Recognition of a HEAT repeat protein by an antibody Fv

The target was a HEAT repeat domain-containing protein from a Clostridiaceae bacterium.

Target sequence: MFAVTVQKVEKWAQKKKINKLISKGLSSDNKEVRIAAISALGKCGDESAMHQLIGLLRDPDADIRCAVVEALGTMANPRSLEFVKQAMNNESDEKVREKAKWAVNQIREKIAKIEKE

Starting heavy and light chains, each numbered sequentially: VH: EVQLQESGPSLVKPSQTLSLTCSVTGDSITNKFWSWIRKFPGNKLEYMGYILNDRWTGYHPSLKSRISITRDTSKNQYYLQLNSVTTEDTATYYCASGFPDVWGAGTTVTVSS VL: DIVLTQSPATLSVTPGDSVSLSCRASQSISINLHWYQQKSHESPRLLIKYAKTLESGIPSRFSGSGSGTDFTLSINSVETEDFGMYFCQQESGASWTFGGGTKLEIK

Predicted starting complex, target first:
């Protein structure tokens, strides 16, 4: 298997290859590749992607956690709200906590729109 | 297509530990939500808890002192362990994926002397 | 704990009738309310998520409405296959709970 690159992740995102983003992007040993895959999954809106991102909210690497909360905020799926709130409340890294707060607000705004429909 | 199958004993004595297995086919159990839910006689449903990964489980507050949900990714299985059961734990137990989307067929467990 | 109260407990109808099933929460749960159907000898099936969103593969005669504390599942022109138990479920807060159910039965 050839190494996965950020450029390859970006091509998979353009072609909406969700399974490759998960199976090859998220599992990469390369942090930049993982972050690119996380960002791509946040934009796709797929429920499988949401499950994967929620699973990474407790990743030991603060840069990964930050990318994950940003991706969940971008996706704004209502189901993720309580998990992002938990992550925010338990988060020790100040930058991650601020991004999580932003994500909570994005998800709340989506919920408010659904309520008015 | 995801399929879930519960297995375990149909009869457990009071004060013992109830242990159930959910076998999953058609998907990997890694980094997904996997749940246990039970239905009591009289058709009451209770969401017992879930596992997301080895660092993240969530349990119903009334059960958290005696419930454990674990997994074995090599077998693609996850497990329910309920300690110190009483006759009030008699129910049909379901495993389920997601929040919840796909349910197993259920397994009936009777707690009786 | 958030209590979900479903009413009526039993609803007797003739196929072709249109019906509404109520679920009321003890405190606001926003849109975090889902509806399930359980027929005899079957596992529950998700019908509606987030109060209003129809699950893929569910017939369009099912619809959901409400937010906050008062929620309704509607079935337009009940078919014989629709008889069974209906449960609401909330996923707000630290624990997730189910309502007591409504039995939809043939008159």
């Amino acid at each position: 298997m050839f190494a996965v690159t950020v450029q390859k992740v970006e091509k998979w995102a353009q072609k909406k290859k969700i399974n490759k983003l998960i199976s090859k992007g998220l599992s990469s040993d390369n942090k930049e590749v993982r972050i690119a895959a996380i960002s791509a999954l946040g934009k796709c809106g797929d429920e499988s992607a949401m499950h994967q991102l929620i699973g990474l909210l407790r990743d030991p690497d603060a840069d990964i956690r930050c990318a994950v909360v940003e991706a969940l905020g971008t996706m704004a799926n209502p189901r993720s709200l309580e998990f992002v709130k938990q992550a925010m409340n338990n988060e020790s890294d100040e930058k991650v906590r601020e991004k999580a707060k932003w994500a909570v607000n994005q998800i709340r705004e989506k919920i408010a729109k659904i309520e008015k429909e | 297509e995801v399929q879930l199958q519960e297995s375990g004993p149909s009869l457990v004595k009071p004060s013992q530990t109830l242990s159930l297995t959910c076998s999953v086919t058609g998907d990997s159990i890694t980094n997904k939500f996997w749940s246990w839910i039970r239905k009591f006689p009289g058709n009451k449903l209770e969401y017992m808890g879930y596992i997301l990964n080895d660092r993240w489980t969530g349990y119903h507050p009334s059960l958290k002192s005696r419930i454990s949900i674990t997994r074995d990714t090599s077998k693609n299985q996850y497990y329910l362990q309920l300690n110190s059961v009483t006759t009030e734990d008699t129910a049909t137990y379901y495993c389920a994926s997601g929040f919840p989307d796909v349910w197993g067929a259920g397994t009936t467990v009777t707690v009786s002397s | 704990d958030i209590v979900l109260t479903q009413s009526p407990a039993t609803l007797s109808v003739t196929p072709g009738d249109s019906v509404s099933l109520s679920c009321r929460a003890s405190q606001s749960i926003s849109i975090n309310l889902h509806w399930y159907q359980q027929k005899s000898h079957e596992s529950p099936r998700l019908l509606i998520k987030y109060a209003k969103t129809l699950e893929s593969g569910i017939p369009s005669r099912f619809s959901g409405s409400g937010s906050g504390t008062d929620f309704t599942l509607s079935i337009n022109s009940v078919e014989t296959e629709d008889f069974g138990m209906y449960f609401c479920q909330q996923e707000s807060g630290a624990s997730w709970t189910f309502g007591g159910g409504t039995k939809l039965e043939i008159k």

All structures and effects on binding described here were computed by a predictive model, and none was measured in the laboratory.

The first variant changed I to A at light position 31 and ranked lower than the starting design, which remained the template. Light I31, in CDR-L1, had rested against target P78, I114 and E115. Alanine probably could not fill this largely nonpolar patch, although the model was too unsure of the pose to establish its contacts.

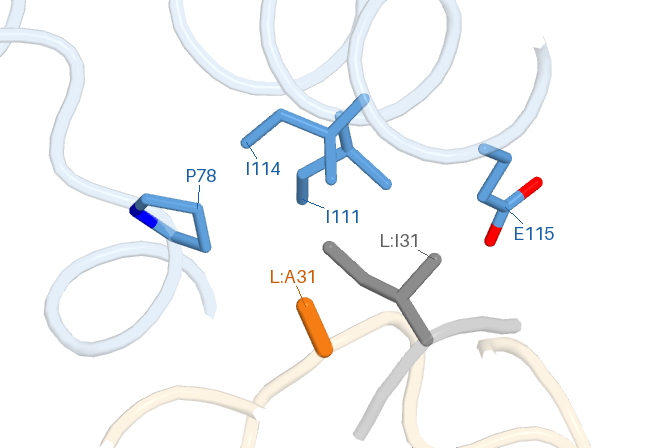
Light I to A at position 31 beside target P78, I111, I114 and E115, with the old side chain gray, the new one orange and target residues blue. The close-ups each come from a single predicted structure, whose polar contacts are dashed; a bond that most other predictions lack is treated as absent in the text.

The next variant combined N to P at heavy position 53, W to N at heavy 56 and A to F at light 94. It outperformed the template in silico and replaced it. In CDR-H2, heavy P53 lay against target G55 where asparagine had hydrogen-bonded to the backbone. Heavy N56 gave up tryptophan's contacts with target L57 and F83 but hydrogen-bonded to R58. In CDR-L3, light F94 reached target E82, F83 and Q86, whereas alanine had made no consistent contact. The added aromatic surface may have helped, but no mutation was tested alone.

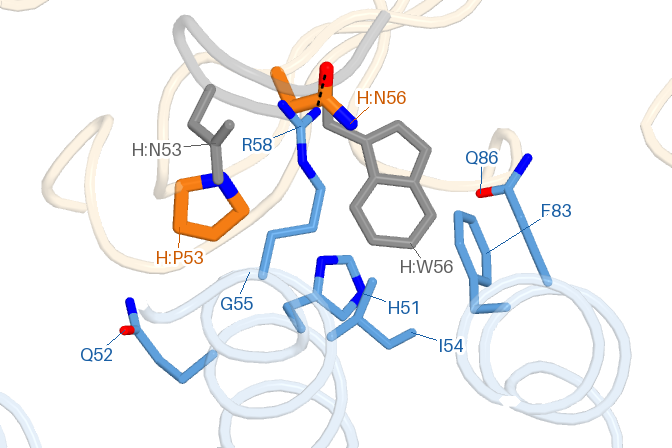
Heavy W to N at position 56 and N to P at 53, near target G55, R58 and F83.

With D to Y at heavy position 101, predicted binding was sharply reduced, and the template stood. Heavy D101, in CDR-H3, had formed a salt bridge with target R79 despite lying near the acidic E47. Tyrosine still touched R79 and hydrogen-bonded to it, which suggested that the negative charge was what mattered.

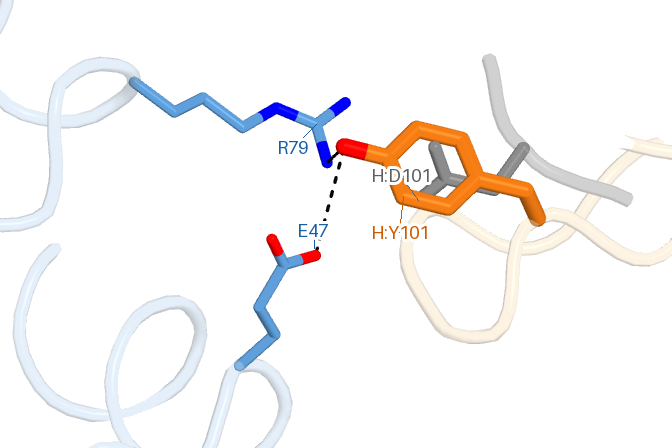
Heavy D to Y at position 101, with target E47 and R79.

Changing G to N at heavy position 98 gave a lower-ranking variant, which was dropped. The CDR-H3 glycine had only grazed target H51. Asparagine added a hydrogen bond to R79, but those from the heavy F33 backbone to target H51 and from light Y50 to target N77 disappeared. A side chain here may have displaced its neighbors.

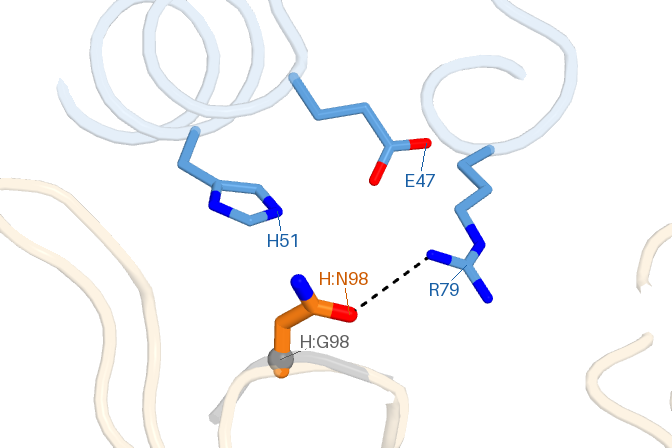
Heavy G to N at position 98, with target E47, H51 and R79.

The mutation of N to R at heavy position 31 improved predicted binding and was carried forward. The CDR-H1 asparagine had skimmed target I22, S48, H51 and Q52. Arginine hydrogen-bonded to N19 and lay against I22, while its backbone bonded to Q52. Its length apparently let it cross a nonpolar surface and still reach a polar partner.

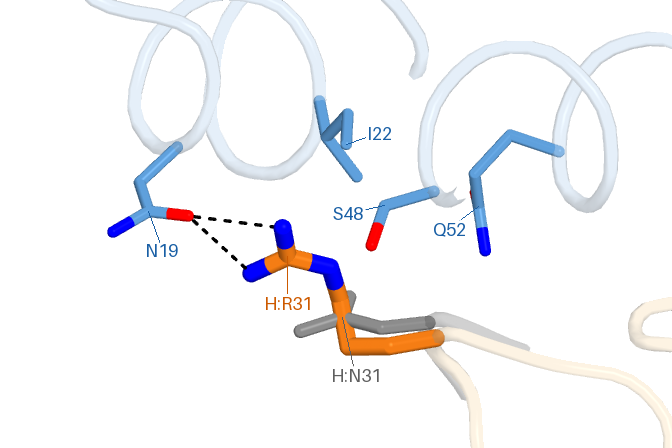
Heavy N to R at position 31, with target N19, I22, S48 and Q52.

A variant with S to G at light position 30 was inferior by the score and was set aside. Serine had brushed target I111 and E115, and glycine made no lasting contact. So small a loss hardly explained the result, though a more flexible CDR-L1 might have contributed.

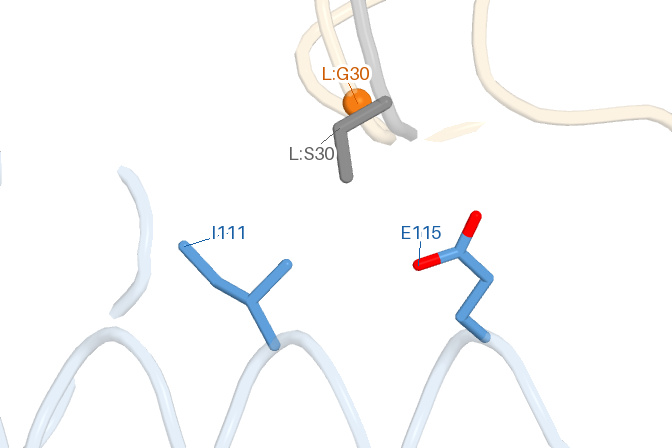
Light S to G at position 30, with target I111 and E115.

The change of G to S at light position 93 ranked higher and entered the template. Both residues only grazed target E82, but their surroundings differed. Light W96 and the backbone of light F94 gained hydrogen bonds to E82, while the F94 ring lost its close fit with target E82 and F83. Serine probably acted indirectly, by shaping CDR-L3.

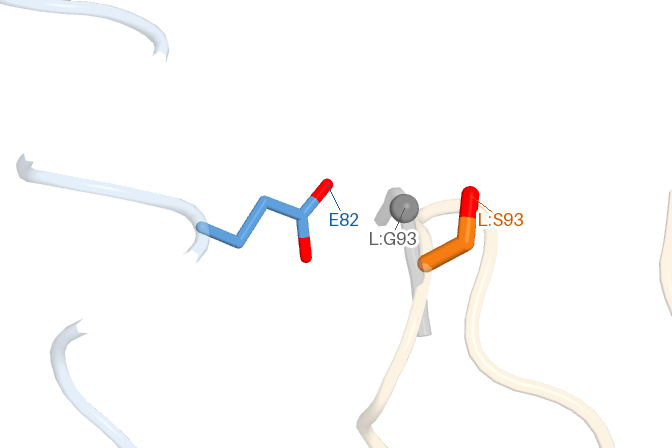
Light G to S at position 93, with target E82.

Another variant carried P to K at heavy position 53, D to E at heavy 101 and Y to S at light 50. It underperformed in silico and was discarded. Heavy K53 traded contact with target G55 for a hydrogen bond to Q52. Heavy E101 stayed near target E47 and bonded to H51, but lost the R79 salt bridge despite keeping its charge. In CDR-L2, light Y50 had covered target P78 and R79 and hydrogen-bonded to E47 and N77, whereas serine scarcely reached the surface. Any of these changes could have been responsible.

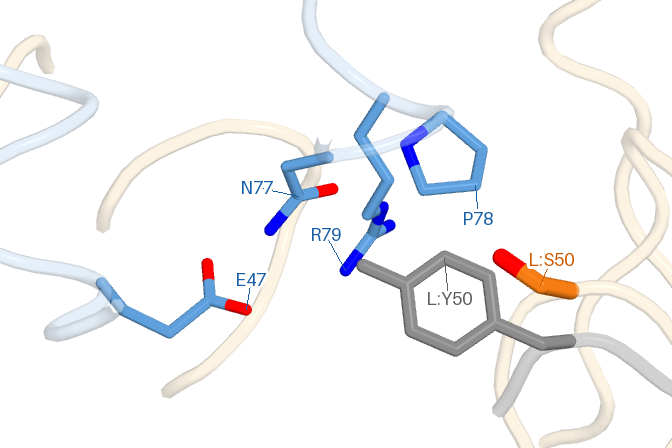
Light Y to S at position 50, with target E47, N77, P78 and R79.

Together, F to I at heavy position 33, D to P at heavy 54 and Y to I at light 50 reduced predicted binding, leaving the template unchanged. Heavy I33 kept its hold on target H51 but not F83, and heavy P54 met target G55 as aspartate had. Light I50 retained target R79 but lost P78 and the tyrosine's hydrogen bonds. The branched side chains seemed to cover less than the rings had, although their effects were not separated.

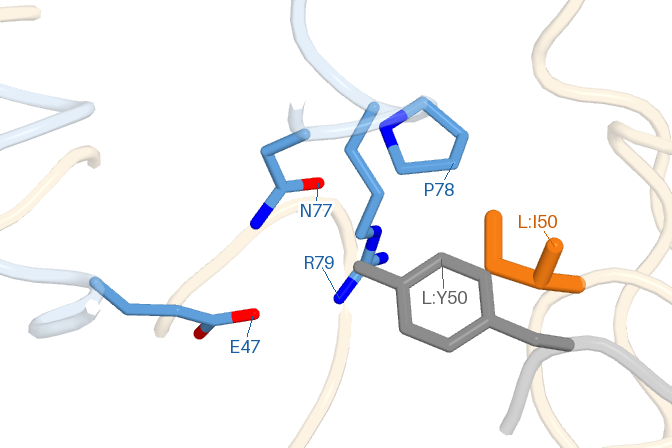
Light Y to I at position 50, with target E47, N77, P78 and R79.

The mutation of E to L at light position 91 was expected to hurt binding and was not kept. This CDR-L3 glutamate had formed a salt bridge with target R79, whereas leucine merely brushed E82. The arginine thus appeared to favor an acidic partner from each chain.

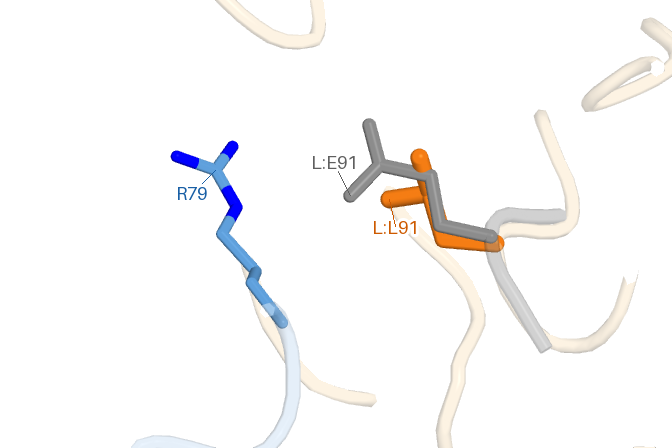
Light E to L at position 91, with target R79.

A variant with W to F at light position 96 ranked below the template and did not replace it. Tryptophan had leaned on target F83 and hydrogen-bonded to E82. Phenylalanine, smaller and lacking the ring NH, made only glancing contact with either, and the bond from the light F94 backbone to E82 also vanished. In this setting, those losses plausibly explained the decline.

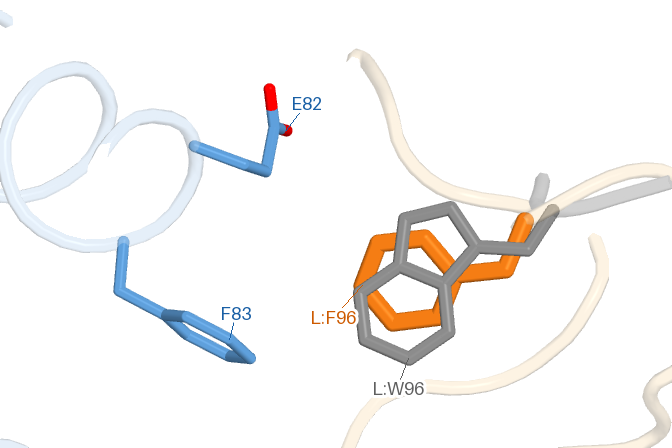
Light W to F at position 96, with target E82 and F83.

The same W to F at light position 96 was then joined by K to R at heavy 32 and N to L at light 32. This variant was superior by the score, and all three mutations entered the template. Heavy R32 rested on target H51 as lysine had. Light L32 fitted against the nonpolar ring of target P78, which asparagine had hardly reached. Light F96 again lacked the bond to target E82 but now met F83, and light F94 regained its fit with both. Since F96 alone had ranked lower, the gain presumably depended on one or both accompanying mutations.

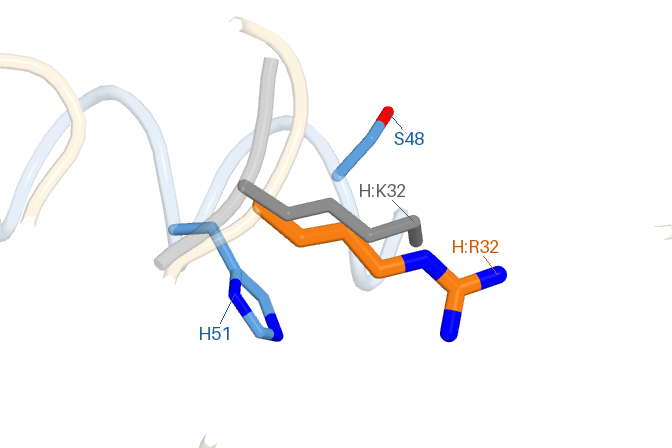
Heavy K to R at position 32, with target S48 and H51.

Combining R to L at heavy position 32, D to N at heavy 101 and K to W at light 52 gave a far lower rank, and the template was retained. Heavy L32 kept target H51 and added S48, but the neutral heavy N101 lost the R79 salt bridge. Light K52, in CDR-L2, had hydrogen-bonded to the backbone of target I114, E115 and E117, at a helix end where exposed carbonyls suit a positive charge. Tryptophan only lay against I114 and E115. Either polar loss could have been costly.

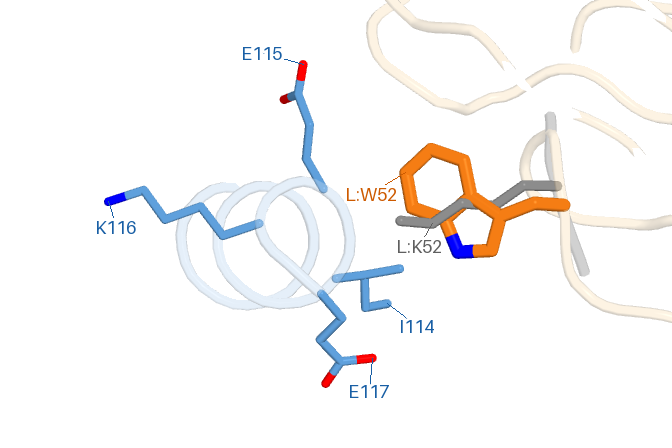
Light K to W at position 52, with target I114, E115, K116 and E117.

A variant bearing D to Y at heavy position 101, L to Q at light 32 and K to S at light 52 underperformed severely in silico and was abandoned. Heavy Y101 touched target E47 and R79 without a salt bridge, and light S52 lost consistent contact. Light Q32 hydrogen-bonded to the target P78 backbone and reached I111, but did not rescue the variant. Heavy Y101 alone had caused a large drop earlier, making it a likely contributor.

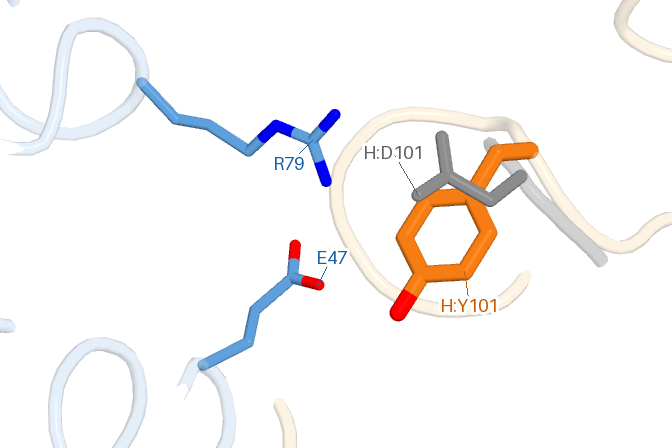
Heavy D to Y at position 101, shown against target E47 and R79.

With Y to E at heavy position 50, predicted binding fell steeply, and the template stayed. The CDR-H2 tyrosine had pressed against target F83, which glutamate scarcely touched. Heavy L52 also lost target I54, and heavy N56 its bond to target R58. Replacing a ring with a charge beside this hydrophobic patch probably unsettled the surrounding contacts.

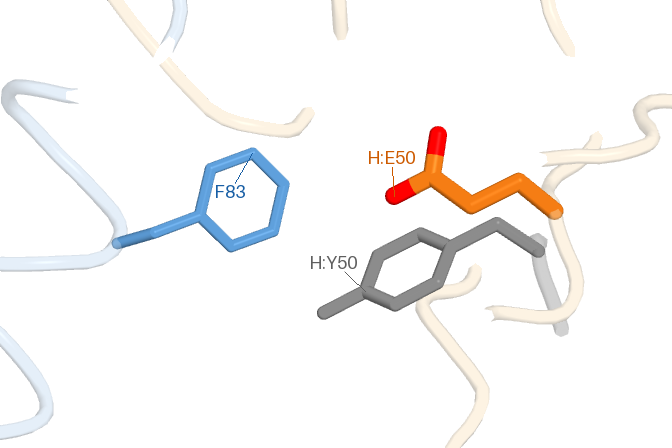
Heavy Y to E at position 50, with target F83.

Changing S to A at light position 92 left predicted binding essentially unchanged, and serine was kept. Both residues lay at the fringe of target E82, so the hydroxyl seemed to contribute little.

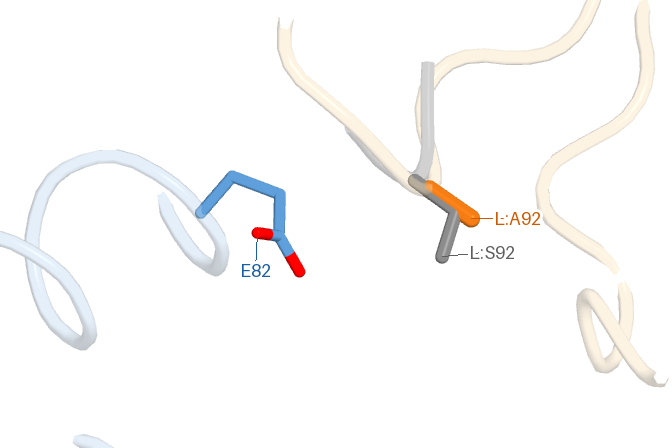
Light S to A at position 92, with target E82.

The best design was therefore the template with heavy R31, R32, P53 and N56 and light L32, S93, F94 and F96. It ranked far higher than the starting design, and its interface was predicted with confidence.

Final sequences: VH: EVQLQESGPSLVKPSQTLSLTCSVTGDSITRRFWSWIRKFPGNKLEYMGYILPDRNTGYHPSLKSRISITRDTSKNQYYLQLNSVTTEDTATYYCASGFPDVWGAGTTVTVSS VL: DIVLTQSPATLSVTPGDSVSLSCRASQSISILLHWYQQKSHESPRLLIKYAKTLESGIPSRFSGSGSGTDFTLSINSVETEDFGMYFCQQESSFSFTFGGGTKLEIK

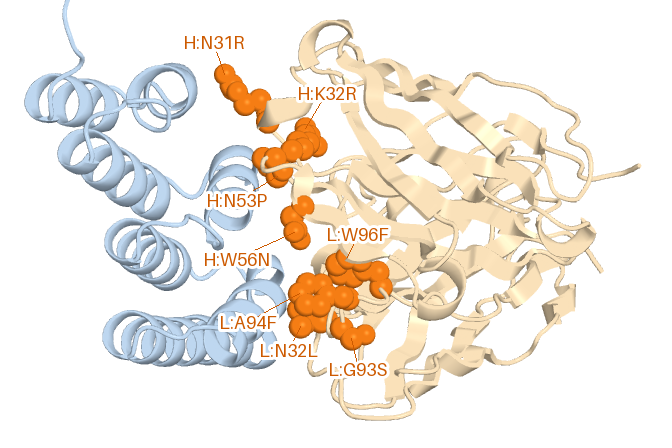
The final complex, with the target pale blue, the binder pale orange and side chains that differ from the start as orange spheres.

On this target, the predictions favored acidic partners for R79, at heavy D101 and light E91, and aromatic rings around F83, most clearly heavy Y50, joined by heavy F33 and light F94 and F96. They favored a long, polar-tipped side chain at heavy 31 to reach target N19 and I22, and nonpolar bulk at light 31 beside target I114. Serine was preferred to glycine at light 30 and 93. Support for light L32 and Y50 over target P78, light K52 at the helix end, and heavy P53 and N56 near target G55 and R58 came only from combined mutations. The predictions disfavored breaking either salt bridge to R79, placing glutamate at heavy 50, crowding heavy G98 with asparagine, and shrinking light W96 without accompanying changes.